Redesigning an antibody Fv against a PadR family regulator

The surface covered by the antibody was a patch of helices, an adjoining loop and the edge of some strands, where charged side chains lay among hydrophobic ones. It belonged to a PadR family transcriptional regulator from a Clostridiaceae bacterium. All the structures and binding effects described here came from computation, and none from experiment.

The target sequence: MNQTNPKSGTAEGMRDNFKKATVEMLILHLLSEKTMYVYQMIQDIEILSKGHYKVATLYPAIYRLQKFGYIEEHDKKVSEDNRLRRYYRITDAGHVYLKALKDDYNHLSKGVQSILKSHPQ

The starting Fv: VH: EVQLVQSGAEVKKPGESLRISCKGSGYKFTSYRITWVRQMPGKGLEWMGRILPLISEINYSPSFQGHVTISADKSISTAYLQWSSLKASDTAMYYCARIDADLGGAFDYWGQGTLVTVSS VL: DIQMTQSPSSLSASVGDRVTITCRASQSIESDFNWYQQKPGKAPKLLIYAASNLQSGVPSRFSGSGSGTDFTLTISSLQPEDFATYYCQQLDYLGLYTFGQGTKVEIK

Computed backbone of the complex, before any changes:
Amino acid sequence: MNQTNPKSGTAEGMRDNFKKATVEMLILHLLSEKTMYVYQMIQDIEILSKGHYKVATLYPAIYRLQKFGYIEEHDKKVSEDNRLRRYYRITDAGHVYLKALKDDYNHLSKGVQSILKSHPQ
Amino acid sequence: EVQLVQSGAEVKKPGESLRISCKGSGYKFTSYRITWVRQMPGKGLEWMGRILPLISEINYSPSFQGHVTISADKSISTAYLQWSSLKASDTAMYYCARIDADLGGAFDYWGQGTLVTVSS
Amino acid sequence: DIQMTQSPSSLSASVGDRVTITCRASQSIESDFNWYQQKPGKAPKLLIYAASNLQSGVPSRFSGSGSGTDFTLTISSLQPEDFATYYCQQLDYLGLYTFGQGTKVEIK
């Protein structure tokens, strides 16, 4: 089987890497506001990003965040669309991690912007 | 039982400072946001801002940004609302409430209110 | 900025009446829409959260509905203890809460 990512060295491949690097921060941010089920998070990410951030699934990120204790399964509830759904909630450790992720992202983003606006000497 | 108990009524003059408090009990205080709501005499409810005590994350309503300070002391399960220089227009009832993420961010428990009167 | 307009600002009704209160947001929102009851001299009390969910301990005569810009609180059969002021509240996409101006329900 080919182990090489076919998008390597493309803008699409770099966009996918950016999403992998940031999606956990977005999940934690949404769950810091309210408990949610997975499809709800997928929809809100697209809506809140004004269509610029779309994901087909969050389950790999959800699994990873659960494994590290940053989120946990909440009791199943009937959602607004009358379906029984598994809700997730952020933990205290998740709140601490989210703050660190936001702080690091903001710091790096400012640094990147500073470079992009500069003229090299 | 979840309770939010606020400090007592205050009578102040313009220009004085004031800090009022909201003590939470019966739940894990640091894990829930606490919010402040103003109600001027005979008027409706106005959201002022909120804090997550665990990490001291504070968000203000644009109408109150720079006019009040929200803070918390985790060690005594207490949130604060503070003015550095009161105005007569700050005369109002002030409520604290708990924000519950399980209820879509609704305010599920409220303090009894603190009446602040600012007059010459 | 999202503005909330409650209608009516006040109403008079008799015990047993069906009462309907509406809130209109100036912009479409998802489902983060709540209703509170406040009696004179008391703190507000949560009735409905996320547009249509009854808070624990709230009688089933209260119901909420709506989406987008228009939300409704209904009291199916008004009781003596329901004479109060009712507030809608929205949490917008920017994380800002806004209350409606309130609807006072008075005895006829």
């Amino acid at each position: 089987m080919n182990q090489t990512n076919p998008k390597s060295g493309t803008a699409e491949g770099m966009r996918d890497n950016f999403k992998k690097a940031t999606v956990e921060m977005l999940i934690l941010h949404l769950l810091s506001e309210k408990t949610m089920y997975v499809y709800q998070m997928i929809q809100d990410i697209e809506i809140l990003s004004k269509g610029h951030y779309k994901v087909a699934t969050l389950y790999p990120a959800i699994y990873r965040l659960q494994k590290f204790g940053y989120i946990e399964e909440h009791d199943k509830k009937v959602s607004e669309d009358n379906r029984l759904r598994r809700y997730y909630r952020i933990t205290d450790a998740g709140h601490v991690y989210l703050k660190a992720l936001k702080d690091d992202y903001n710091h790096l983003s400012k640094g990147v912007q500073s470079i992009l606006k500069s003229h090299p000497q | 039982e979840v309770q939010l108990v606020q400090s007592g009524a205050e009578v102040k003059k313009p220009g004085e400072s004031l800090r009022i408090s909201c003590k939470g009990s019966g739940y894990k205080f640091t894990s829930y946001r606490i919010t402040w709501v103003r109600q001027m005499p005979g008027k409706g409810l106005e959201w002022m801002g909120r804090i997550l005590p665990l990490i001291s994350e504070i968000n203000y309503s644009p109408s109150f940004q720079g006019h009040v300070t929200i803070s918390a002391d985790k060690s005594i399960s207490t949130a604060y609302l503070q003015w550095s220089s009161l105005k007569a227009s700050d005369t109002a009832m002030y409520y604290c409430a708990r924000i519950d993420a399980d209820l879509g961010g609704a305010f599920d428990y409220w303090g009894q209110g603190t009446l602040v009167t600012v007059s010459s | 900025d999202i503005q909330m307009t409650q209608s009516p600002s006040s109403l008079s009704a008799s015990v047993g009446d069906r009462v309907t209160i509406t809130c209109r947001a100036s912009q479409s929102i998802e489902s983060d829409f709540n209703w509170y009851q406040q009696k004179p001299g008391k703190a507000p009390k949560l009735l409905i959260y996320a547009a249509s969910n009854l808070q624990s301990g709230v009688p089933s005569r209260f119901s909420g509905s709506g989406s987008g810009t228009d939300f409704t609180l209904t009291i199916s059969s008004l009781q003596p203890e329901d004479f109060a002021t009712y507030y809608c509240q929205q949490l917008d996409y920017l994380g800002l809460y806004t209350f409606g101006q309130g609807t006072k329900v008075e005895i006829k």

Numbering is sequential along each chain. Antibody residues carry VH or VL, and all others belong to the target. Each mutant was built on the best design so far, the parent, and compared with it.

1. We began with VH K28N + VH A101Q. The lysine formed a salt bridge with D92, while the alanine rested on K34 and shared a backbone hydrogen bond with T35. The mutant ranked about level, so the parent stayed. Asparagine only grazed D92, glutamine kept the alanine's contacts, and VH D102 gained a salt bridge with R89. Loss and gain may have cancelled.

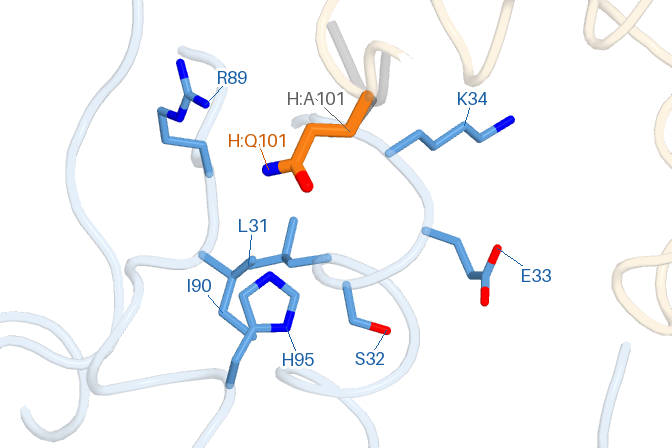
VH A101Q with target S32, E33, K34 and R89; in close-ups the old side chain is gray, the new one orange and the target's residues blue. In every panel, a dashed line is a polar contact in that particular model; only those that persist from model to model count as bonds in the text.

2. VH L52E placed a carboxylate in CDR-H2, where leucine lay against H95. Predicted affinity decreased sharply, and the substitution was dropped. No reliable pose emerged, but a plausible reason is that glutamate removed a nonpolar contact and brought a charge that is costly to bury.

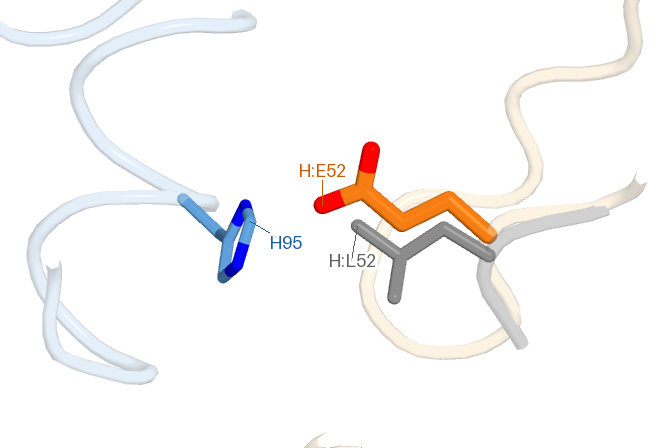
VH L52E, overlaid on the parent's pose, beside target H95.

3. Next came VH E57P + VH A101T + VH G105H. The glutamate paired with K102, the alanine sat on the K34–T35 loop, and the glycine brushed E33 and K34. This combination came out far behind in the prediction and was set aside. Its placement was uncertain, so lost charge, a stiffened backbone or crowding could each have contributed.

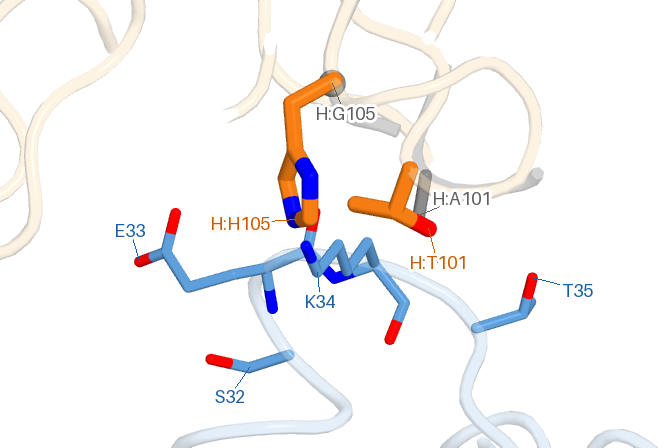
VH A101T + VH G105H, overlaid on the parent's pose, near target S32, E33, K34 and T35.

4. VH E57D + VH A101W + VL L94F shortened the partner of K102, enlarged the residue on K34, and replaced a leucine with no steady target contact. The mutant ranked far worse and was discarded, with no dependable model of the complex. Tryptophan may have been too bulky where glutamine had fitted, though its effect was not isolated.

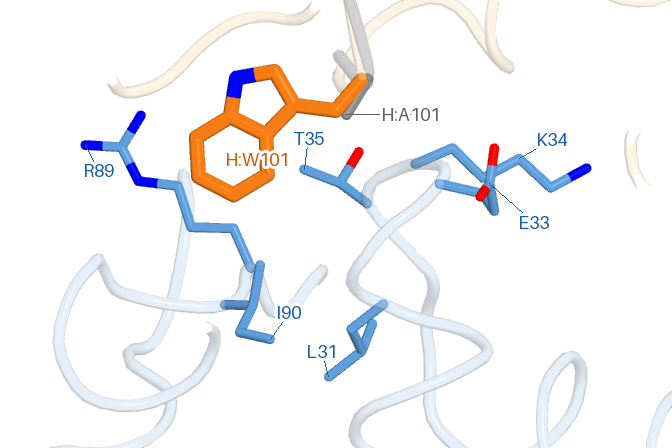
VH A101W among target L31, E33, K34, T35 and R89.

5. VL S31N changed a CDR-L1 serine that made no lasting contact with the target. The modelled interaction got stronger, and this became the parent. Asparagine offered a longer polar side chain, but it merely skimmed E80, so the contacts did not explain the gain.

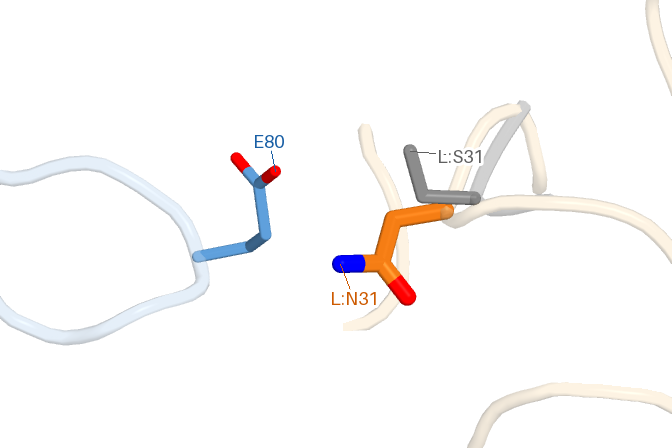
VL S31N near target E80.

6. VH D102F + VL D32S removed two negative charges. The VH aspartate, in CDR-H3, touched and hydrogen-bonded H74, and its backbone bonded to K77; the VL aspartate formed a salt bridge with K34. Predicted affinity increased, and both substitutions were carried forward. Phenylalanine lay across T35, H74 and K77, while serine made no steady contact. VL N31 now hydrogen-bonded K34, and VL E30 reached L48, although VH E57 lost its bridge to K102. Aromatic packing and the new bonds to K34 probably outweighed the lost ion pairs, but neither substitution could be credited alone.

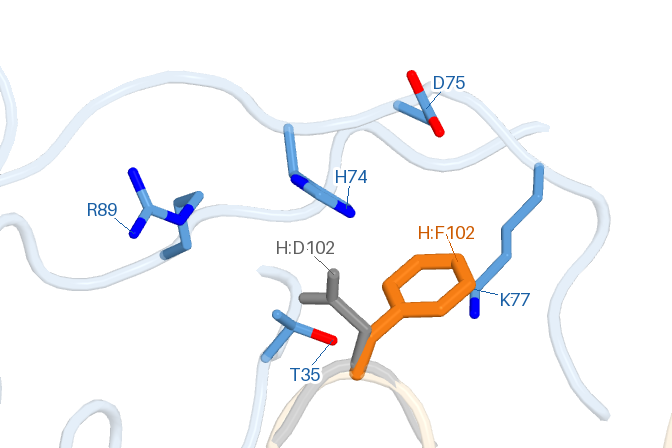
VH D102F with target T35, H74, K77 and R89.

7. In VH S31N + VH R33N + VL G95I, the original serine hydrogen-bonded D92, the arginine bonded to the backbone of S32, and the glycine just reached E33. The mutant fell far behind in the prediction, leaving the parent in place. No convincing pose was found. Asparagine may have lacked the arginine's reach, though either of the other changes could have been responsible.

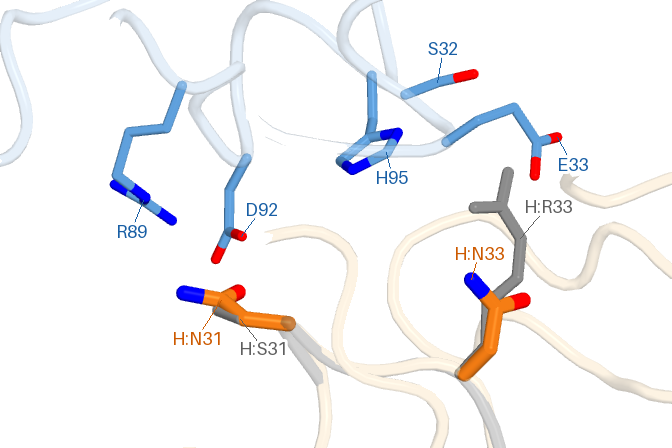
VH S31N + VH R33N, overlaid on the parent's pose, near target S32, E33 and D92.

8. VH G105R + VL E30V replaced the glycine skirting E33 and K34 and the glutamate lying on L48. The modelled interaction got much weaker, and neither was kept. Arginine pressed against E33 and K34, bringing its positive charge close to the lysine's, while valine made no steady contact. VH R33 gained a salt bridge with E33, but K34 lost its packing with VH A101 and its hydrogen bonds with VL N31. Crowding and repulsion around K34 seemed a likely cause.

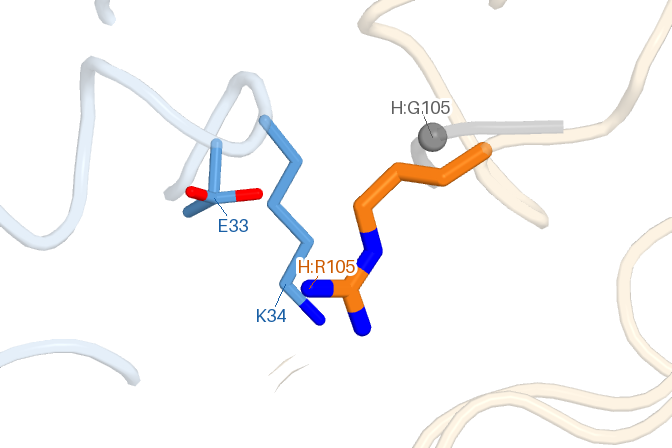
VH G105R beside target E33 and K34.

9. VH S31W + VH I55F put aromatic rings in place of the serine bonded to D92 and the isoleucine resting on V96 and K99. This pair ranked far worse and was abandoned. The complex could not be modelled with confidence; perhaps one or both rings were too large to sit against that helix.

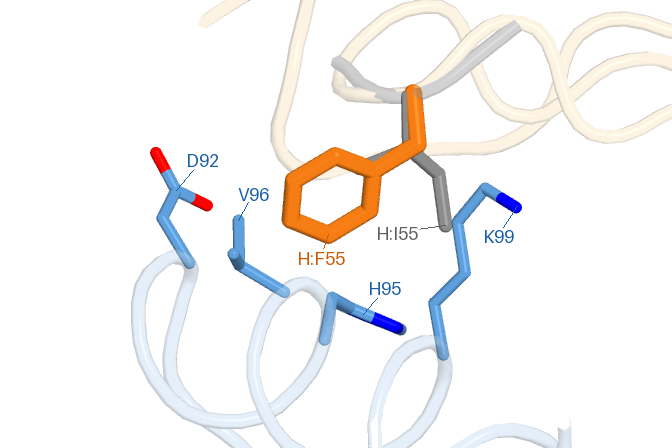
VH I55F, overlaid on the parent's pose, with target D92, H95, V96 and K99.

10. Then came VH I55V + VL N31L + VL G95S, at the isoleucine on V96 and K99, the asparagine bonded to K34, and the glycine near E33. Predicted affinity was essentially unchanged, and the parent was retained. Valine kept the isoleucine's partners, and serine made no steady contact. Leucine preserved the backbone bond to K34 and traded the side-chain bond for packing on E33 and K34. Elsewhere, VH E57 regained its bridge to K102, while VL E30 left L48 and VL Y93 lost its backbone bond to H29. These exchanges apparently balanced out.

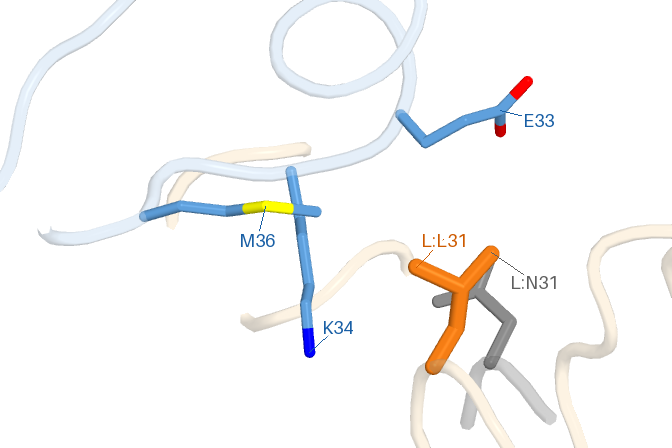
VL N31L with target E33, K34 and M36.

11. VH S31Y + VH G104Q enlarged the serine bonded to D92 and another CDR-H3 glycine that grazed E33 and K34. Predicted affinity decreased steeply, so the parent stood. Tyrosine lay on R89 and D92 without the serine's hydrogen bond, VH T30 bonded to D92 instead, and glutamine met K34. These contacts did not account for so large a loss; strain from replacing the glycine was one possibility.

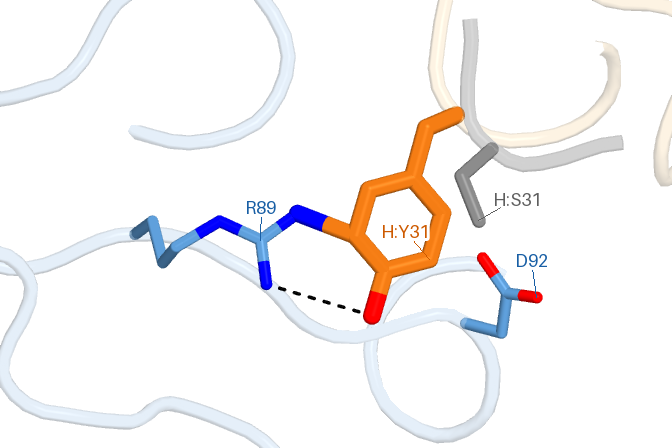
VH S31Y beside target R89 and D92.

12. VL Y93H altered a well-connected CDR-L3 residue. Tyrosine packed against L30, E33 and L48, hydrogen-bonded D44, and bonded to H29 through its backbone. The mutant came out behind in the prediction and was not adopted. Histidine kept only L48, and VL E30 lost its own contact with that leucine. The smaller, more polar ring probably filled this largely hydrophobic site less well.

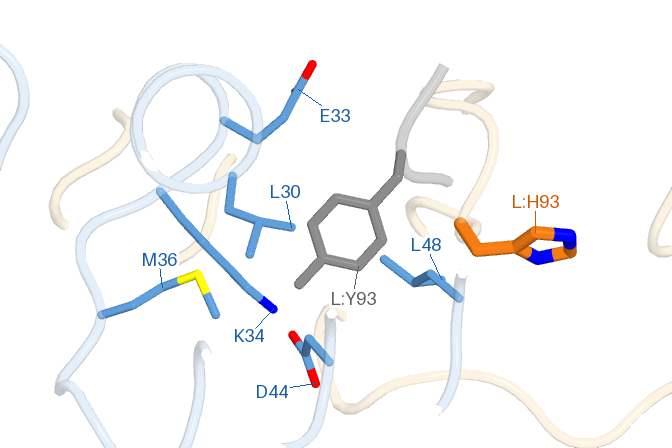
VL Y93H among target L30, E33, M36, D44 and L48.

13. VH K28R + VH A101Y + VL Y93W enlarged the partner of D92, the alanine on K34, and the tyrosine on L30 and L48. It ranked far worse and went no further. Without a trustworthy pose the cause stayed open, although either new ring could have overfilled its site.

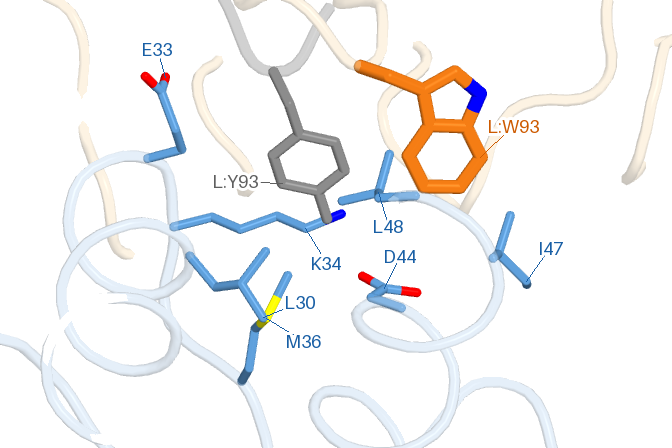
VL Y93W with target L30, E33, M36, D44 and L48.

14. VL E30I + VL Y93F + VL L94V changed the glutamate on L48, the tyrosine bonded to D44, and the leucine without a steady partner. The modelled interaction got stronger, and all three passed into the new parent. Isoleucine covered I47 and L48. Phenylalanine gave up the D44 bond, kept the tyrosine's other contacts and added M36. Valine made no lasting contact, and VH F102 exchanged K77 for R89. Better hydrophobic coverage was the likely reason, though the individual contributions were unknown.

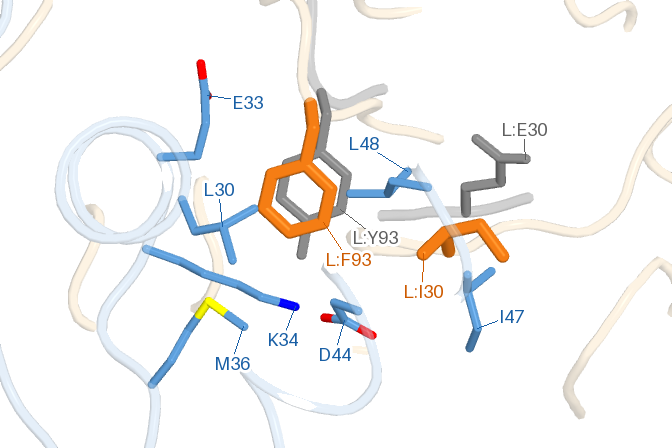
VL Y93F + VL E30I with target L30, M36, D44, I47 and L48.

15. VH G105K changed only the glycine beside E33 and K34. Predicted affinity decreased greatly, and the parent was kept. Lysine packed against both residues, but VL N31 lost its side-chain bond and packing with K34, and VL I30 left I47. With the histidine and arginine mutants, this suggested that a large side chain here disturbs neighbouring contacts, perhaps aggravated by positive charge near K34.

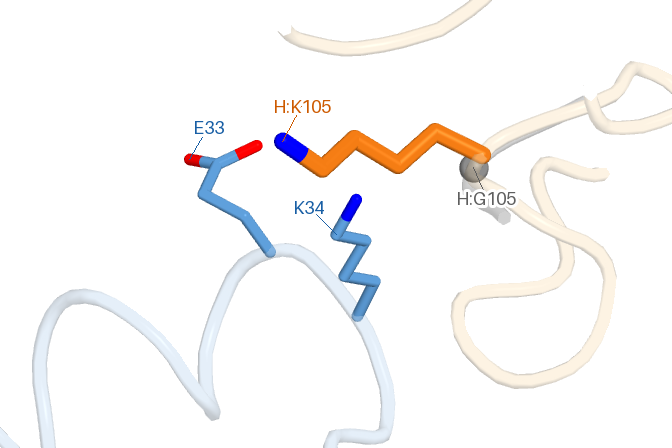
VH G105K beside target E33 and K34.

The best design was mutant 14, carrying VH D102F + VL E30I + VL S31N + VL D32S + VL Y93F + VL L94V. It ranked far better than the start, with a confidently predicted interface.

Its sequence: VH: EVQLVQSGAEVKKPGESLRISCKGSGYKFTSYRITWVRQMPGKGLEWMGRILPLISEINYSPSFQGHVTISADKSISTAYLQWSSLKASDTAMYYCARIDAFLGGAFDYWGQGTLVTVSS VL: DIQMTQSPSSLSASVGDRVTITCRASQSIINSFNWYQQKPGKAPKLLIYAASNLQSGVPSRFSGSGSGTDFTLTISSLQPEDFATYYCQQLDFVGLYTFGQGTKVEIK

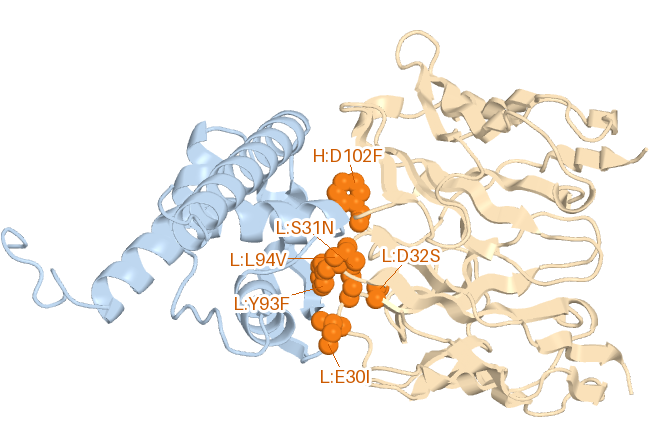
The final complex, with the target pale blue, the antibody pale orange, and side chains that differ from the start as orange spheres.

So what does this target want? The predictions favor hydrophobic cover on L30, M36, I47 and L48, supplied by phenylalanine at VL 93 and isoleucine at VL 30, and an aromatic ring at VH 102 over T35, H74 and R89, although these arrived in combinations. Around K34, they favor asparagine at VL 31, glycine at VH 105, and a backbone bond from VH 101 to T35. Along the helix from D92 to K99, they favor aliphatic residues at VH 52 and 55. VH L54 and the polar contacts of VH K28 and VH S31 with D92, VH R33 with S32, and VH R50 with E33 persisted in the best design, whereas the salt bridges to K34 and K102 appeared dispensable.

The predictions argue most directly against glutamate at VH 52, histidine at VL 93, and long basic side chains at VH 105. Large aromatics at VH 31 and VH 101 also look risky, though they were only tried alongside other substitutions.